Client: The target is the ISDvu5 transposase from Chthoniobacter flavus: MDAKELFTLALQLTPEWKVSDCQLDQEAHRLTLKLDFVAGSKFCAPGAEHQLLCPVHDTVEKSWRHLNFFQYQTELVARVPRVKTPEGKVVQVEVPWARPGSGFTLMFEAWAMLLCTQMPVLEVGALLGEEDTRLWRLVAHYVEAGAGAAQLDPSAPAADR

The starting minibinder is: NVRRAFRRAKEAFQRYMRSYLRFLENEETASEEERERYMSEVLEAFADFMSALREYERALFRSQ

Predicted starting complex, target first:
Amino acid sequence: MDAKELFTLALQLTPEWKVSDCQLDQEAHRLTLKLDFVAGSKFCAPGAEHQLLCPVHDTVEKSWRHLNFFQYQTELVARVPRVKTPEGKVVQVEVPWARPGSGFTLMFEAWAMLLCTQMPVLEVGALLGEEDTRLWRLVAHYVEAGAGAAQLDPSAPAADR
Amino acid sequence: NVRRAFRRAKEAFQRYMRSYLRFLENEETASEEERERYMSEVLEAFADFMSALREYERALFRSQ
Repeated sequence: MDAKELFTLALQLTPEWKVSDCQLDQEAHRLTLKLDFVAGSKFCAPGAEHQLLCPVHDTVEKSWRHLNFFQYQTELVARVPRVKTPEGKVVQVEVPWARPGSGFTLMFEAWAMLLCTQMPVLEVGALLGEEDTRLWRLVAHYVEAGAGAAQLDPSAPAADR
Repeated sequence: NVRRAFRRAKEAFQRYMRSYLRFLENEETASEEERERYMSEVLEAFADFMSALREYERALFRSQ
């Protein structure tokens, strides 16, 4: 199984998405996974009450920080479709790997949240190579979304190690 | 459940790190074919780690 096929499966992408390229830059210590949608795919506009699938109007390039691959920082890069709503607005579709407006993949957020139950946020930032203010914003998001502290770390009273 | 998913994610990370250590320990002495096999094991362990994190992420947010 080649790396593109492996990462397509591992990211648990929906069928309209695939990994189209894997670029390892040893000098920059960066792994880039390029994601593309399948030609001819249609997408729902965000917030639509019915499942009206719209053709792609245009695309915008976006990137997300993903889980480190050892010493390499991993970035997902995708051409994200925009679709025209029935009202005539052009809106960006939601992607299956990230929250709207987030610069992190959901998997990265889960890992960061898990680590924050094990060590101070400043140390998590050093480990992941991220600013502690960005990590505190991430923690605040999940606390505010109604994820109770017990749900974030069910083993907090007796660390499960 | 969140506790089970948390434990599985931690265990998957440990397996992933061990696979990388095996790759490093054998990198200089392994044949090209052996290096590809070690790297394949690393990639599979990384994929398993991602899957475990996805389960953990779903467990965290499904209870909302």

Consultant: Every structure and binding outcome here is computed, and none is measured.

Client: What happens with F6W, L43F and R58N?

Consultant: Together they are expected to reduce affinity sharply. In the starting binder, Phe6 touches target Leu114, Leu43 meets target Leu6, Phe7 and Phe69, and Arg58 hydrogen-bonds to target Gln12. The variant has no reliable placement, so I cannot single out a cause.

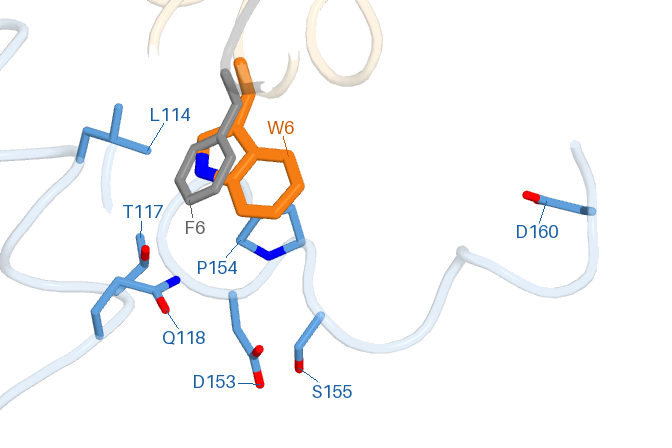
F6W near target Leu114 and Gln118, with the old side chain gray, the new orange and target residues blue. Only one of the repeated predictions is pictured each time, with dashes for its possible hydrogen bonds; the text counts only contacts that most of the models share.

Client: And E34A, L43F and E57L?

Consultant: Again a large drop in affinity is expected, with no dependable pose. Binder Glu34 has no steady contact to lose, while Glu57 originally rests against target Leu106. Both variants share L43F, but neither isolates it.

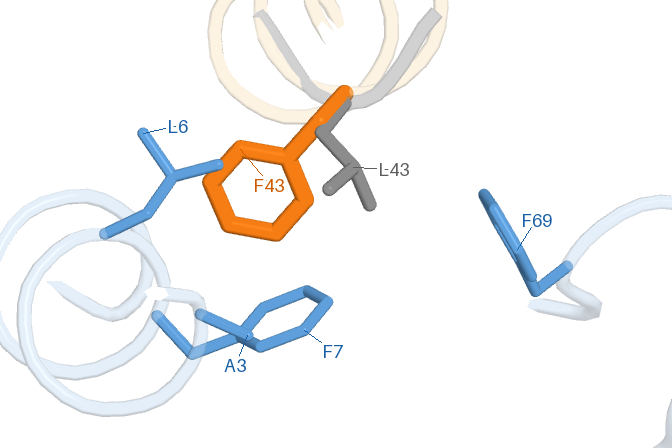
L43F, overlaid on the earlier pose, near target Leu6, Phe7 and Phe69.

Client: What about K10R, A47E and Q64L?

Consultant: These are expected to reduce affinity greatly. Binder Lys10 and Gln64 contribute little contact, but Ala47 lies against target Leu6, where a charge might be unwelcome. Without a trustworthy pose, that is conjecture.

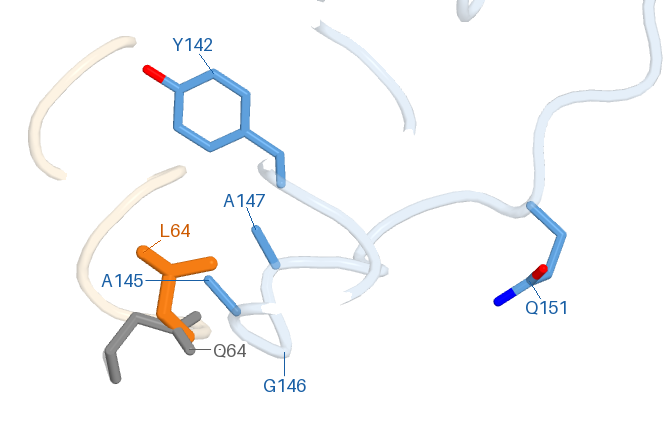
Q64L near target Ala145 and Gly146.

Client: Suppose we combine K10F, Y20E and L43F.

Consultant: That is expected to enhance affinity, and it becomes the incumbent, the best design so far. Binder Phe43 keeps leucine's hydrophobic partners, while Phe10 just grazes target Leu114. Glu20 retains tyrosine's contact with target Phe70 and hydrogen-bonds to its backbone, as binder Tyr16 lets go of that residue. Binder Phe23 and Leu24 also reach it. Credit is shared, but L43F is evidently tolerable.

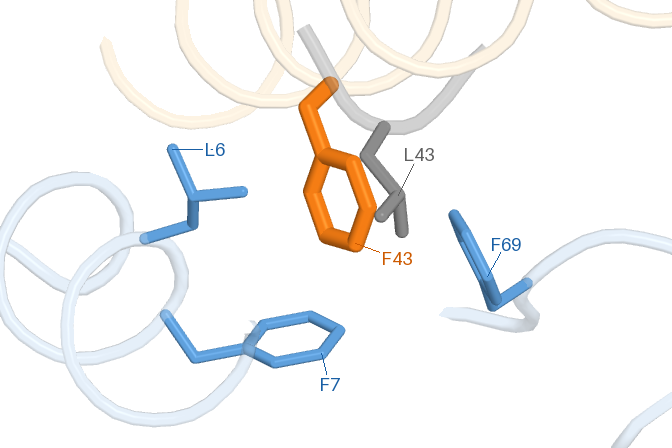
L43F beside target Leu6, Phe7 and Phe69.

Client: How does F61L do alone?

Consultant: It is expected to enhance affinity, so we keep it. Leucine holds on to target Tyr142 but gives up Ala145. Binder Tyr56 and Leu60 now reach target Met113, and Glu57 reaches Tyr142, suggesting that a smaller side chain lets this end of the second helix settle better.

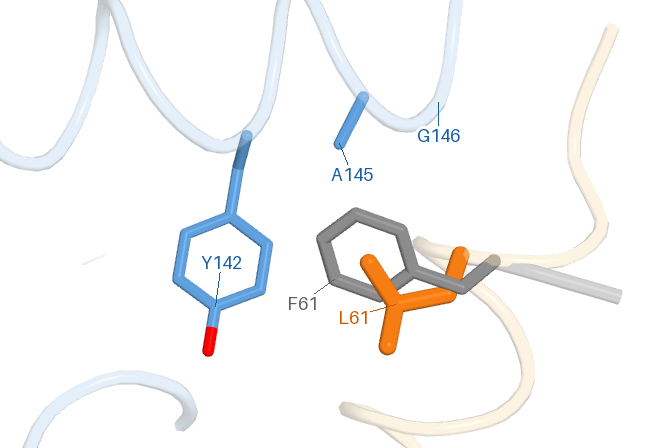
F61L near target Tyr142 and Ala145.

Client: And L60Y next door?

Consultant: Expect reduced affinity. Binder Leu60 touches target Met113 and Tyr142, whereas tyrosine keeps only Tyr142, and binder Tyr56 loses Met113 too. The ring may fit poorly among these particular neighbours.

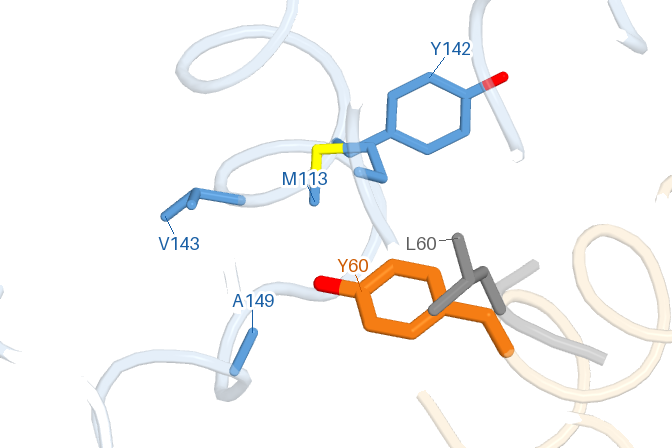
L60Y near target Met113 and Tyr142.

Client: What of E20L with L61V?

Consultant: A steep fall in affinity is expected, and the pose is uncertain. Leucine's side chain cannot reproduce binder Glu20's hydrogen bond to target Phe70, and the shorter valine might miss target Tyr142. Either could matter.

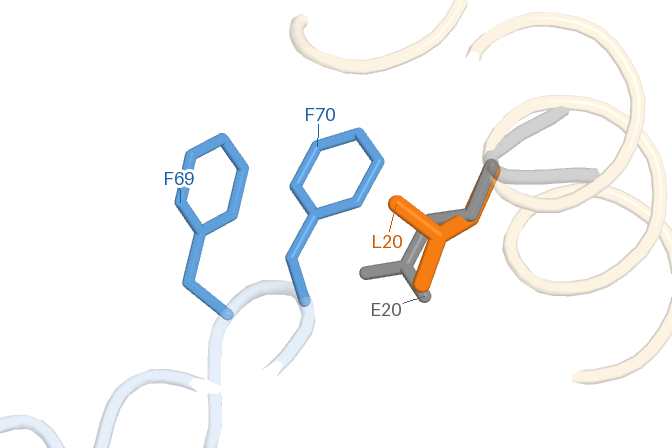
E20L, overlaid on the earlier pose, near target Phe69 and Phe70.

Client: How about L53F, Y56R and L60Q?

Consultant: They are expected to reduce affinity severely, leaving no credible pose. In the incumbent, binder Leu53 nestles among target Leu67, Met107, Ala110 and Trp111, while Tyr56 and Leu60 cover Met113. Added bulk, charge and polarity plausibly disrupt this hydrophobic patch.

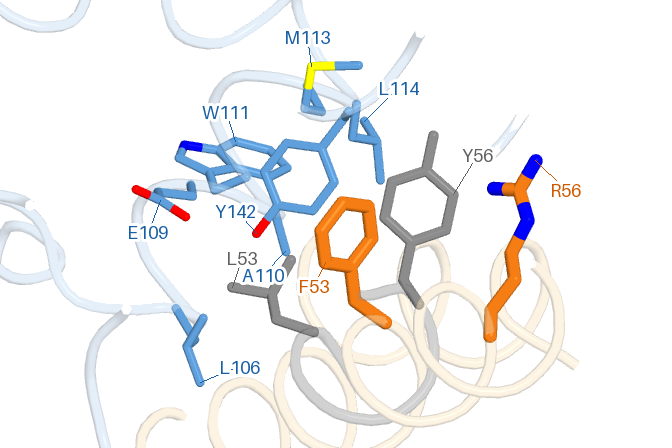
L53F and Y56R, overlaid on the earlier pose, near target Ala110, Trp111 and Leu114.

Client: And F13Y with F46H?

Consultant: Affinity is expected to fall substantially. Binder Tyr13 still meets target Trp111, but His46 loses Leu67 while keeping Phe7 and Phe69. Binder Leu53 also leaves target Met107. A smaller, more polar ring at 46 may fill that site poorly, though the edits are not separated.

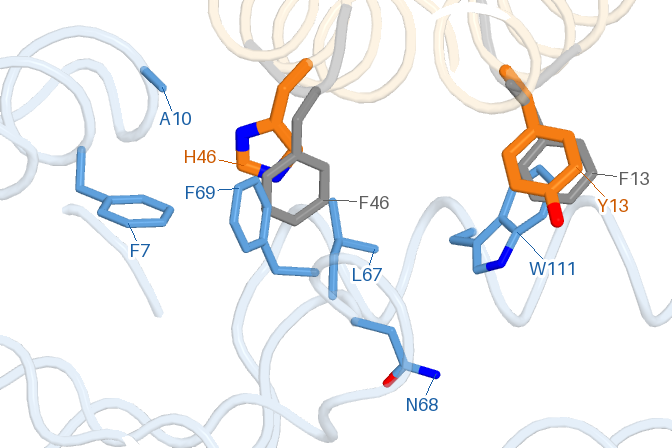
F46H and F13Y near target Phe7, Leu67, Phe69 and Trp111.

Client: What do F13H and E57L give?

Consultant: This pair is expected to enhance affinity and is carried forward. Histidine preserves the contact with target Trp111. Where binder Glu57 touches only target Tyr142, leucine adds Leu106 and Ala110, nonpolar surfaces that probably suit it better. That need not explain the whole gain.

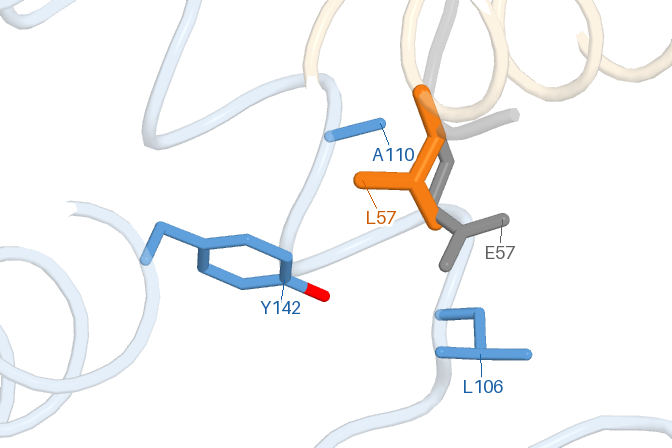
E57L beside target Leu106, Ala110 and Tyr142.

Client: Then M39P, L57P and L60I?

Consultant: They are expected to reduce affinity heavily. Binder position 39 loses target Phe70, position 57 retains only Ala110, and position 60 trades Ala147 and Leu152 for a brush with Gln151. Prolines lack the backbone hydrogen a helix uses, so they may also distort the second helix.

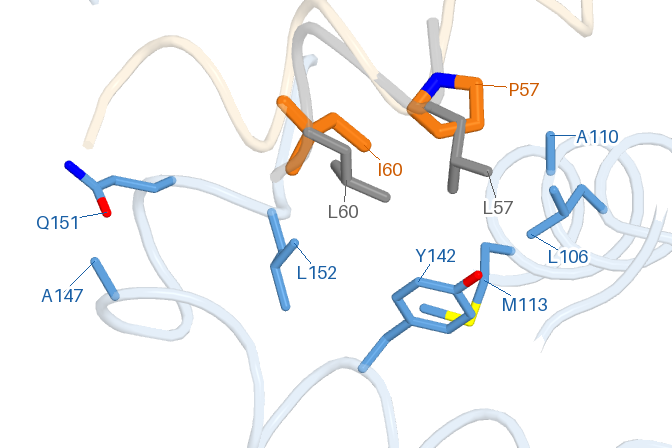
L60I and L57P near target Ala110, Tyr142 and Gln151.

Client: What about H13L and M50L?

Consultant: A major loss of affinity is expected, with no convincing placement. Binder His13 offers target Trp111 a ring, and flexible Met50 lies among target Ala10, Leu11, Leu67 and Met107. Branched leucine may be the wrong shape at either site.

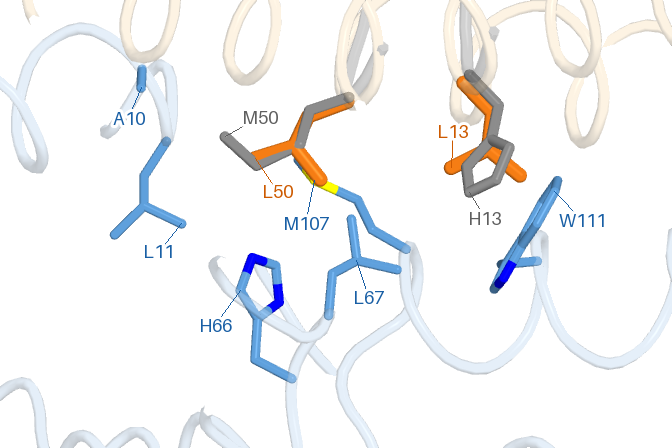
M50L and H13L, overlaid on the earlier pose, near target Leu67, Met107 and Trp111.

Client: How does L60Y fare on the present incumbent?

Consultant: Affinity is expected to stay about level, so leucine remains. Tyrosine exchanges target Ala147 and Leu152 for Met113, Tyr142 and Gly146, and hydrogen-bonds to Tyr142's backbone. Binder Tyr56 and Leu57 lose target Ala110, perhaps cancelling the benefit. This edit's effect apparently depends on its surroundings.

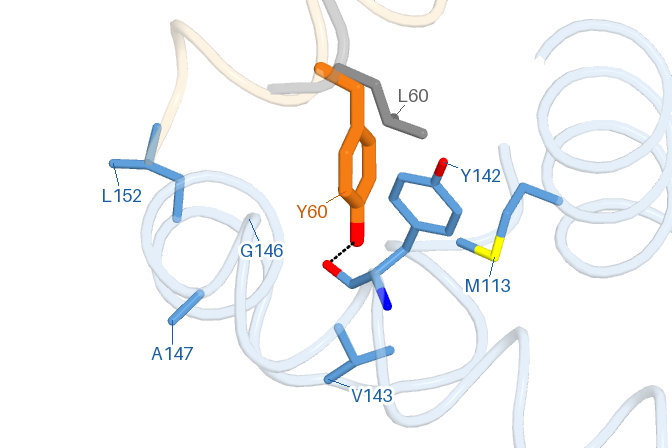
L60Y near target Met113, Tyr142 and Gly146.

Client: And L60Y together with E20F and L24R?

Consultant: That variant is expected to reduce affinity drastically, and its pose is unresolved. Since L60Y alone is neutral here, suspicion falls on replacing binder Glu20 and Leu24, which both touch target Phe70, the former also through a hydrogen bond.

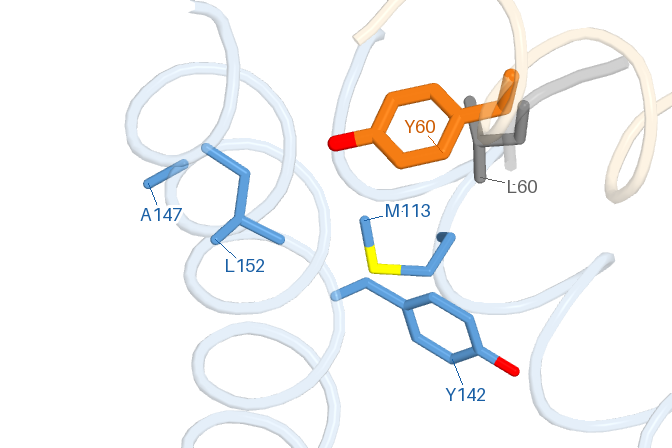
L60Y near target Met113, Tyr142, Ala147 and Leu152.

Client: What comes of F6M, F46Y and M50Q?

Consultant: Enhanced affinity is expected, making this the incumbent. Binder Tyr46 gives up target Phe7 but hydrogen-bonds to Leu67's backbone. Gln50 still touches target Leu67 and Met107, adding hydrogen bonds to His66 and Ala10's backbone. Met6 keeps target Leu114 and swaps Gln118 for Thr117, while binder Phe10 settles against Trp111, Leu114 and Gln118. Polar groups probably suit these sites because they find partners, though no edit is isolated.

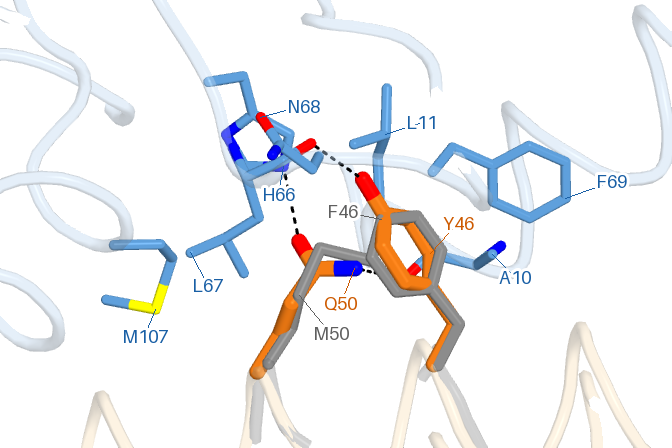
F46Y and M50Q near target Ala10, His66 and Leu67.

Client: How about F10S, F43S and F49M?

Consultant: Removing these three rings is expected to reduce affinity. Binder Ser10 only skims target Leu114, Ser43 loses Phe7 and Phe69, and Met49 loses Trp111 and hardly reaches Leu67. Less buried hydrophobic surface is the likely reason.

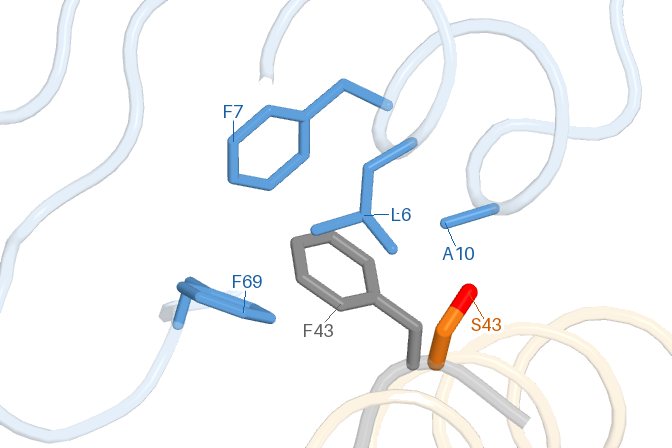
F43S near target Leu6, Phe7 and Phe69.

Client: And L24T, F43Q and L57D?

Consultant: They are expected to reduce affinity by a wide margin. No reliable pose emerges, but each edit puts a polar group where the incumbent covers hydrophobic target residues: Phe70, Phe7 and Leu106 respectively.

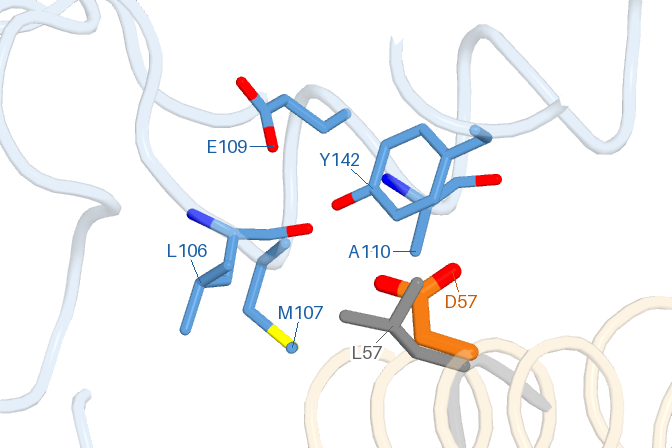
L57D, overlaid on the earlier pose, near target Leu106, Ala110 and Tyr142.

Client: What does A47K do?

Consultant: Essentially no change in affinity is expected, so alanine stays. Lysine preserves the contact with target Ala10 and the backbone hydrogen bond to Gln12, and also leans on Gln12. There seems to be room for a long side chain, without clear reward.

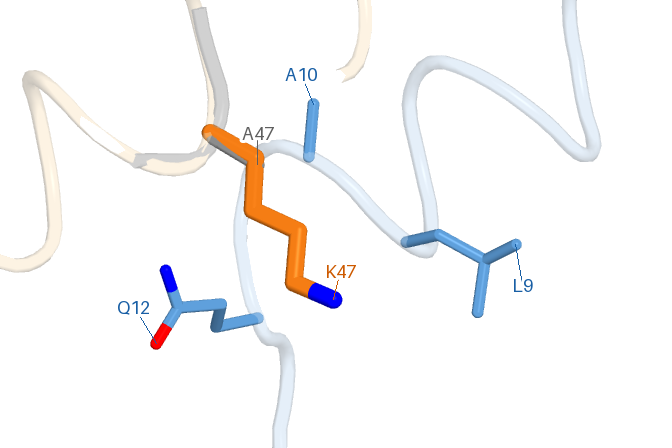
A47K near target Ala10 and Gln12.

Client: Which design is best overall?

Consultant: The one carrying F6M, K10F, F13H, Y20E, L43F, F46Y, M50Q, E57L and F61L, which has a confidently modelled interface and is expected to enhance affinity greatly over the start: NVRRAMRRAFEAHQRYMRSELRFLENEETASEEERERYMSEVFEAYADFQSALREYLRALLRSQ

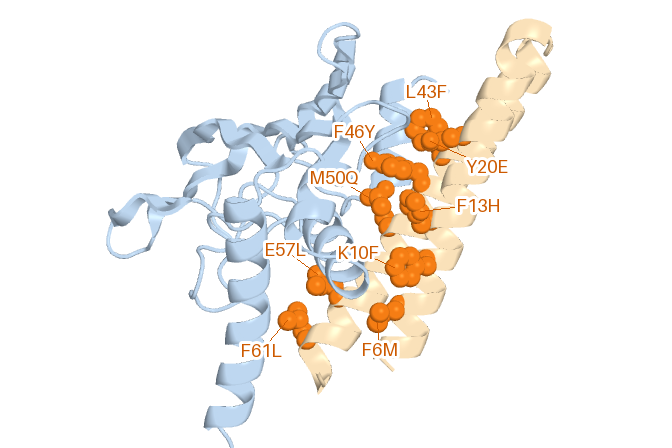
The final complex, with target pale blue, binder pale orange and changed side chains as orange spheres.

Client: So what does this target want?

Consultant: The predictions favor broad hydrophobic coverage with a few well-placed hydrogen bonds. On the binder, that means aromatic rings at 10 and 49 against target Trp111 and at 43 against Phe7 and Phe69. Leucines suit 53, 57 and 61, along the surface from target Leu67 to Tyr142, and 24, beside Phe70.

Binder Glu20, Tyr46 and Gln50 supply hydrogen bonds to the target backbone at Phe70, Leu67 and Ala10. The predictions disfavor helix prolines, small or unpartnered polar side chains on the hydrophobic patches, and replacing Glu20 with a nonpolar residue. Most of these preferences come from combined edits, so they are firmer as a pattern than at any single position.